The target is an addiction module antidote protein of the HigA family, from Hyphomicrobiales.

Target sequence: MTDIVFPIHPGEILREEYLEPLGMSAGALAKKLNVPRTRIERLVATQTPVTTDTALRLAKFFRTTPQFWMNMQASYDLKIEAEAKKDEIAAIRELAARSPPVHREGAVFDIE

Starting nanobody, numbered sequentially: EVQLVESGGGLVKPGGSLRLSCAASGFTFSSYFMAWFRQAPGKEREFVSAISKSGTTYYADSVKGRFTISRDNAKNSLYLQMNSLRAEDTAVYYCAAGRVSLTGGVYVSFTVWGQGTLVTVSS

Computed backbone of the complex, before any changes:
Amino acid sequence: MTDIVFPIHPGEILREEYLEPLGMSAGALAKKLNVPRTRIERLVATQTPVTTDTALRLAKFFRTTPQFWMNMQASYDLKIEAEAKKDEIAAIRELAARSPPVHREGAVFDIE
Amino acid sequence: EVQLVESGGGLVKPGGSLRLSCAASGFTFSSYFMAWFRQAPGKEREFVSAISKSGTTYYADSVKGRFTISRDNAKNSLYLQMNSLRAEDTAVYYCAAGRVSLTGGVYVSFTVWGQGTLVTVSS
């Protein structure tokens, strides 16, 4: 078994892993979420990002966390931007390290 | 019976081209992420390329611009067009099928594997 993390657009996950198995249209979901039809249509067509408002509504309806949708969007955006800006990012010098700061996941990075 | 069968491997000179095919049976092909992996002698199996259910493609850096993955859901078939082949592309190429897992993040778990087809790139 081999597991690969791909930066999949949240709209593709919504369409392929939620709506299609349920036989639910984008329009029907929009009605359930009380949002304009075009918001969900554009999202499932991967033309627009999932917003925080949409993530909260999806999380309530599908009983996920909002973070599930937002983290997926962030991973997708990071992949796309990192590729587009590969040379620009590579040109940034790392912070000079005599002793790197001790930090835990989620801690504010201490530049000093 | 769930089955993936690769074909199209062979001997080719550097700079040449080869097209691999993978025939799937025993499962709903259109519902799966499909991928190619390869394993050179004495090396670990490595990711080459993948294609999602909707046709989104992914490539390892080492093959970008030279290899093109495609699928034909009507024929239950996966393809890999390999151009500008190099000696380092010599490997057994495996077709794999996977499904999205949403537990603990979003990833694809590849659990169905073919037996492989040998590609040799040599002068």

All structures and outcomes here are computed predictions, untested by experiment.

Q: Is predicted binding lost with V100→K + S109→K?

A: Yes, it declines. In the starting design, our template, V100 lies against target E17 and S109 hydrogen-bonds to target D3. Lysines might seem suited to these acids, but the candidate has no reliable pose to explain the result.

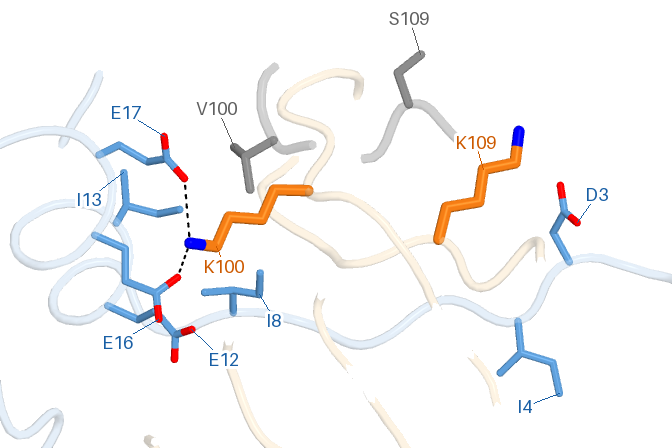
V100→K + S109→K near target D3 and E17, with old side chains gray, new ones orange and target residues blue. Only one of the repeated predictions is pictured each time, with dashes for its possible hydrogen bonds; only those that persist from model to model count as bonds in the text.

Q: If we make Y58→L + V108→W, do we lose predicted affinity?

A: Yes, it falls sharply. Binder Y58 rests on target F6 and P7, while V108 touches F6 and pairs backbones with target I4. Tryptophan may be too bulky there, but the new pose is uncertain and neither substitution is isolated.

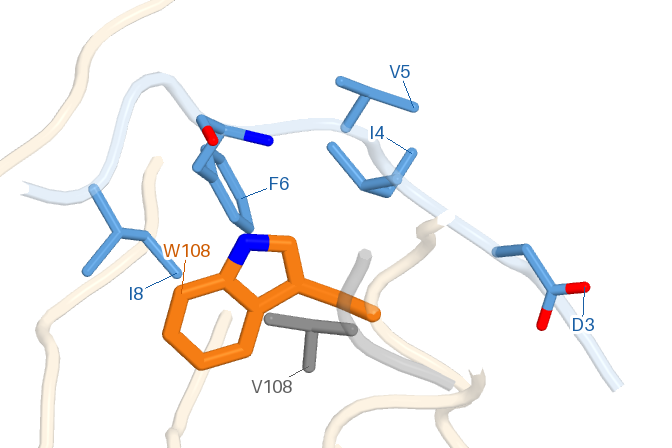
V108→W overlaid on the earlier pose, beside target I4 and F6.

Q: What is the expected affinity change for K53→R + Y58→L?

A: An increase. K53 formed salt bridges with target E16 and E17; arginine bridges E12 and E17 while still leaning on E16. L58 retains contact with target F6, and binder F47 shifts from F6 to target I4. Either substitution could be responsible, and both enter the template.

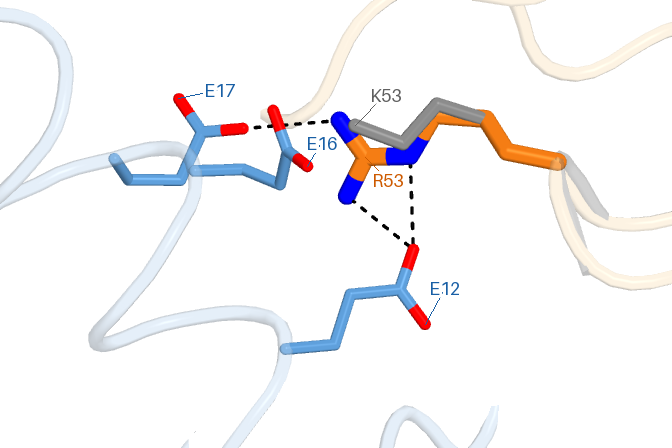
K53→R among target E12, E16 and E17, with the old binder overlaid on the new pose.

Q: Is modelled binding lost with F33→W?

A: Yes, it declines steeply. F33 touches target F6 and I8, whereas tryptophan keeps only I8. Binder S52 and T56 also lose F6, suggesting that the larger ring disturbs the fit around it.

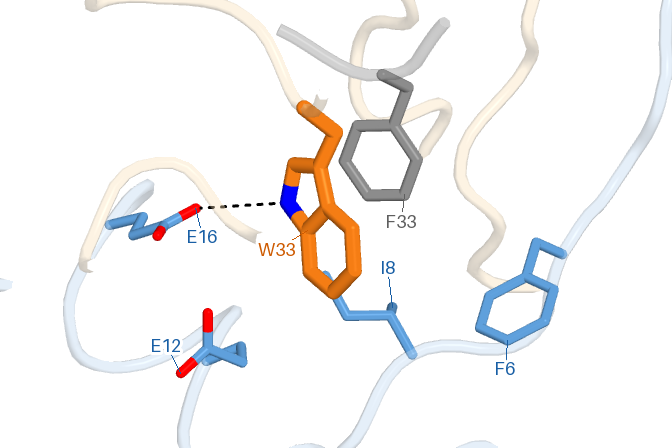
F33→W beside target F6 and I8.

Q: If we make I51→M + Y107→L + F110→M, do we lose computed affinity?

A: Yes, it falls. Position 51 still only grazes target F6, L107 adds target D3 to its contact with V5, and M110 keeps the backbone bond to target T2 and the contact with I4. These similar contacts leave the decline unexplained.

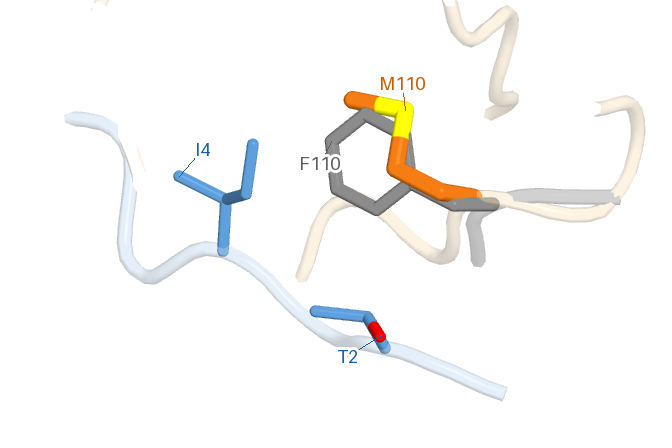
F110→M beside target T2 and I4.

Q: What affinity change is expected for G105→E?

A: An increase. Glycine had no stable contact, and glutamate only brushes target V5. Elsewhere, binder S52 and S54 gain hydrogen bonds to target E12, as R53 moves a salt bridge from E12 to target E20. The benefit may therefore be indirect. E105 joins the template.

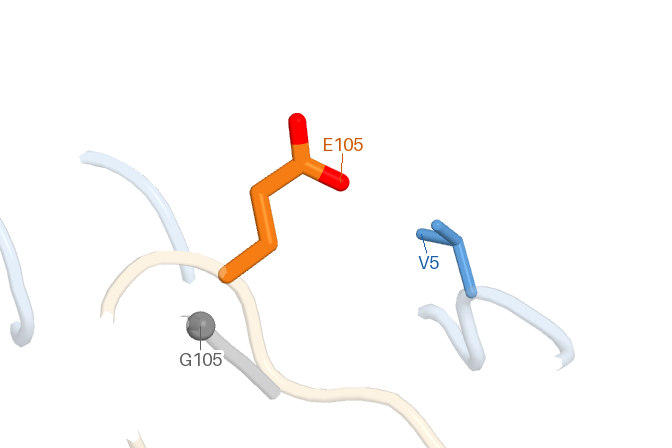
G105→E beside target V5.

Q: Is predicted binding lost with T56→S + R99→K + Y107→T?

A: No, it's gained. S56 preserves the contact with target F6 and the hydrogen bond to E12, and position 99 still has no steady partner. T107 lies against target I4 and V5 where tyrosine met D3 and V5, and binder V106 gains target I8. A closer fit along this stretch may help, though the credit cannot be divided. All three enter the template.

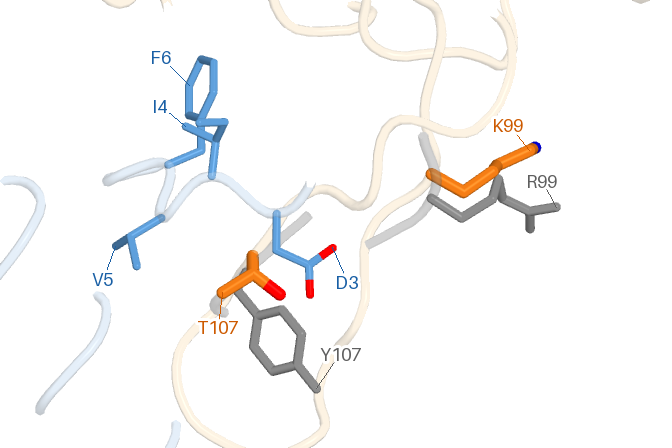
Y107→T + R99→K, with target D3, I4, V5 and F6.

Q: If we make R53→N + L58→Y + G104→M, do we lose modelled affinity?

A: Yes, a great deal. N53 gives up the salt bridge to target E20 and scarcely reaches E16. Y58 adds a hydrogen bond to target E12, but binder S52 and S56 lose target F6. M104 finds no stable partner where glycine grazed target F68. Lost charge pairing and altered packing could both matter.

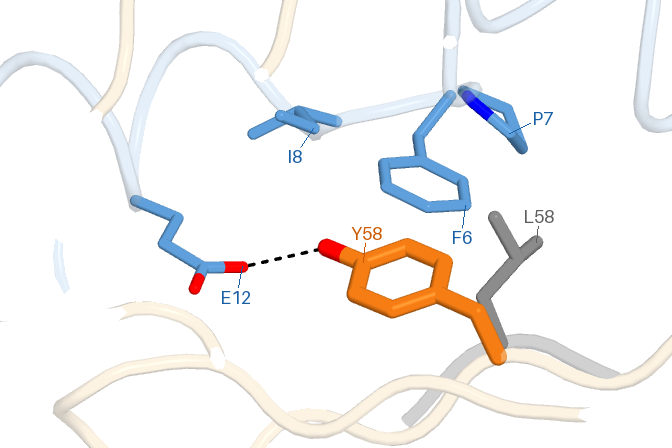
L58→Y near target F6, P7 and E12, with the old binder overlaid on the new pose.

Q: What is the expected affinity change for S56→D + V108→F?

A: A large decrease. S56 hydrogen-bonded to target E12; aspartate puts a negative charge beside that acid, although it bonds to target Y76. F108 adds contact with target I8, but binder V106 loses its backbone bond to target F6. Repulsion, crowding or both may be responsible.

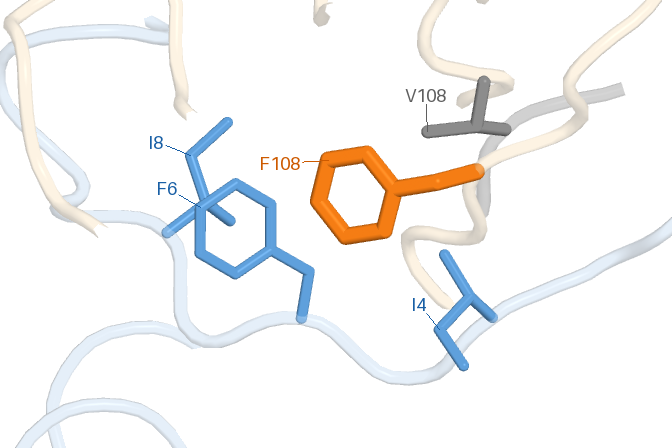
V108→F among target I4, F6 and I8.

Q: Is computed binding lost with L58→Y alone?

A: Yes, it drops sharply. Tyrosine keeps leucine's contacts with target F6 and P7 and even hydrogen-bonds to E12. However, binder S52 and S56 again lose F6, and binder F47 moves from target I4 to F6. The smaller leucine seems to permit packing that is worth more than the extra bond.

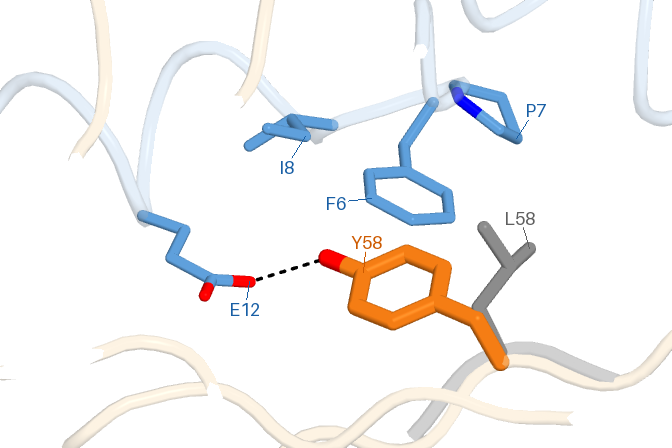
L58→Y beside target F6, P7 and E12, with the old binder placed on the new pose.

Q: If we make S54→E, do we lose predicted affinity?

A: Yes, it falls. Serine's hydrogen bond to target E12 gives way to a like-charge encounter, and binder S52 and S56 lose their bonds to E12 too. A new salt bridge to target R15 apparently cannot compensate for disrupting this cluster of hydroxyls.

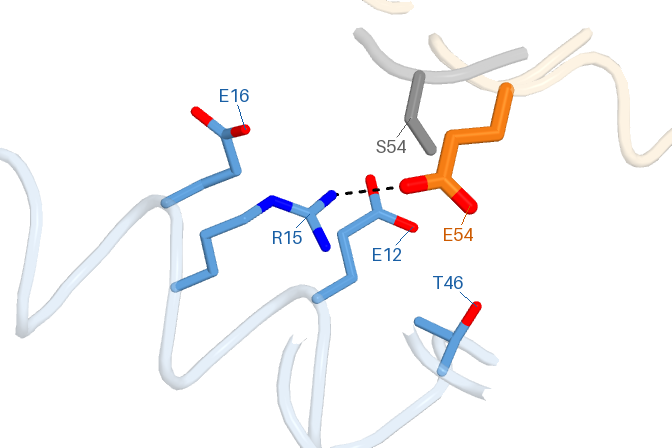
S54→E near target E12 and R15.

Q: What affinity change do we expect from S52→G + R53→P + E105→Y?

A: A large decrease. Glycine removes the hydroxyl that bonded to target E12, proline surrenders arginine's contacts with target E16 and E20, and Y105 loses the contact with target V5. Binder V106 also loses its backbone bond to target F6. Any of these losses could contribute.

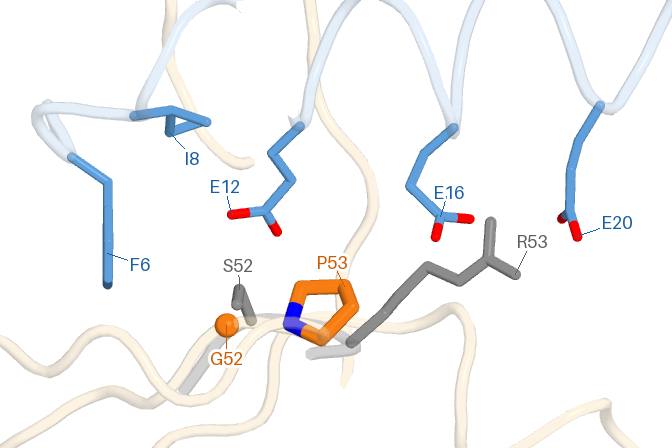
S52→G + R53→P near target F6, E12, E16 and E20.

Q: Is modelled binding lost with R53→H + T57→W?

A: Yes, it declines. Histidine hydrogen-bonds to target E12 and E17 but lacks the salt bridge to E20. Position 57 keeps its backbone bond to target K79. A mostly neutral histidine probably suits this acidic helix less well than arginine, though tryptophan may carry its own cost.

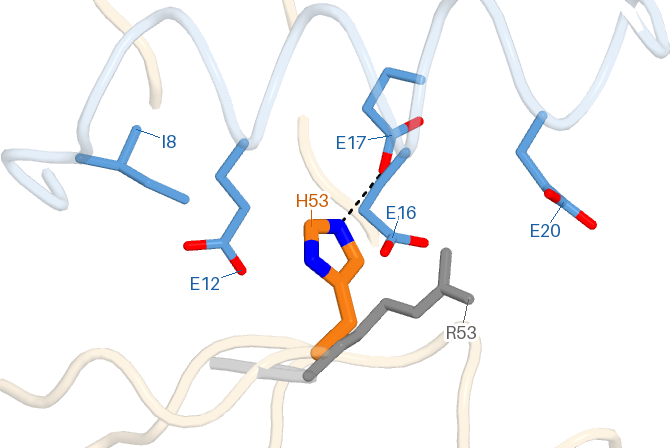
R53→H among target E12, E16, E17 and E20.

Q: If we make T57→L + L102→V, do we lose computed affinity?

A: Yes, it falls. L57 preserves the backbone bond to target K79. L102 reached target I13, E17, Y18 and F68, whereas valine merely skims F68. The shorter reach is a plausible cause, but it is not tested alone.

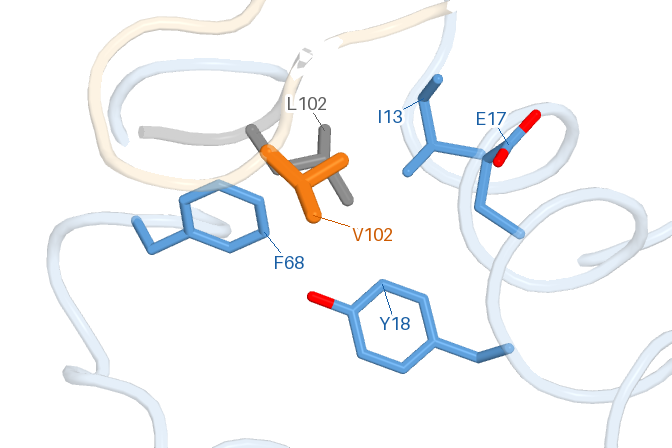
L102→V near target I13, E17, Y18 and F68.

Q: What is the expected affinity change for F33→W + L58→Y?

A: A decrease. Both positions keep their partners, target F6 and I8 for W33 and target F6 and P7 for Y58, yet binder S52 and S56 again lose F6. The penalty is milder than with L58→Y alone, so the effects do not appear simply to add.

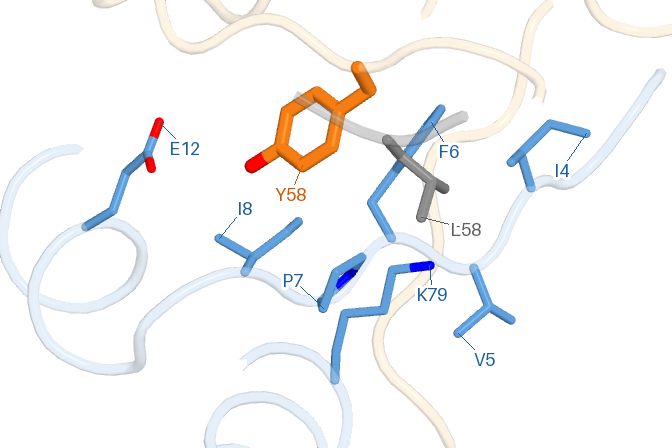
L58→Y with target I4, F6, P7 and E12.

Q: Is predicted binding lost with R53→D + F110→Y?

A: Yes, it declines greatly. R53 paired with target E20, while F110 touched target I4 and bonded to the backbone of T2. Aspartate could be repelled by the acidic helix, but without a dependable pose that remains an inference, and tyrosine may contribute.

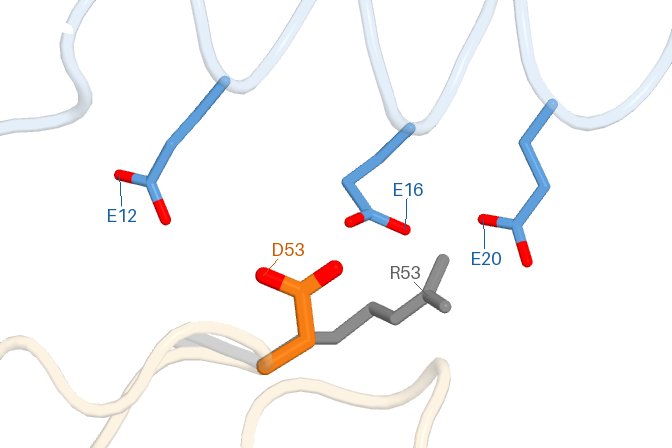
R53→D near target E12, E16 and E20.

The best design carries K53→R + T56→S + Y58→L + R99→K + G105→E + Y107→T. Its interface is confidently modelled, and it is predicted to bind far better than the start.

Final sequence: EVQLVESGGGLVKPGGSLRLSCAASGFTFSSYFMAWFRQAPGKEREFVSAISRSGSTLYADSVKGRFTISRDNAKNSLYLQMNSLRAEDTAVYYCAAGKVSLTGEVTVSFTVWGQGTLVTVSS

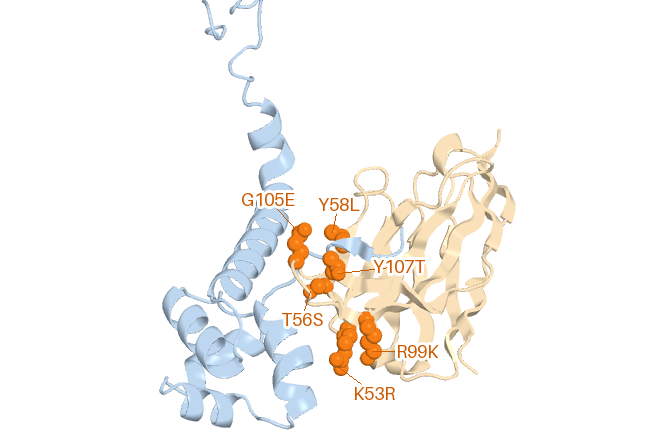
The final complex, with the target pale blue, the binder pale orange and the substituted side chains as orange spheres.

What, then, does this target want? The predictions favor a close fit around target F6, supplied by binder F33, A50, S52, S56, L58 and V108. Phenylalanine is preferred to tryptophan at 33, and leucine to tyrosine at 58. Facing the target's acidic helix, they favor small hydroxyl side chains at binder 52, 54 and 56 to bond with E12, and arginine at 53 to reach E16 and E20.

In the favored pose, binder V106, V108 and F110 pair backbones with target F6, I4 and T2, while L102 provides hydrophobic reach toward target I13, Y18 and F68. Glutamate is favored at binder 105, perhaps indirectly, and threonine at 107 as part of a group.

The predictions argue against acids near target E12 and larger rings around target F6. More tentatively, since these substitutions came with others, they discourage aromatics at binder 108, a shorter side chain at 102 and losing the positive charge at 53.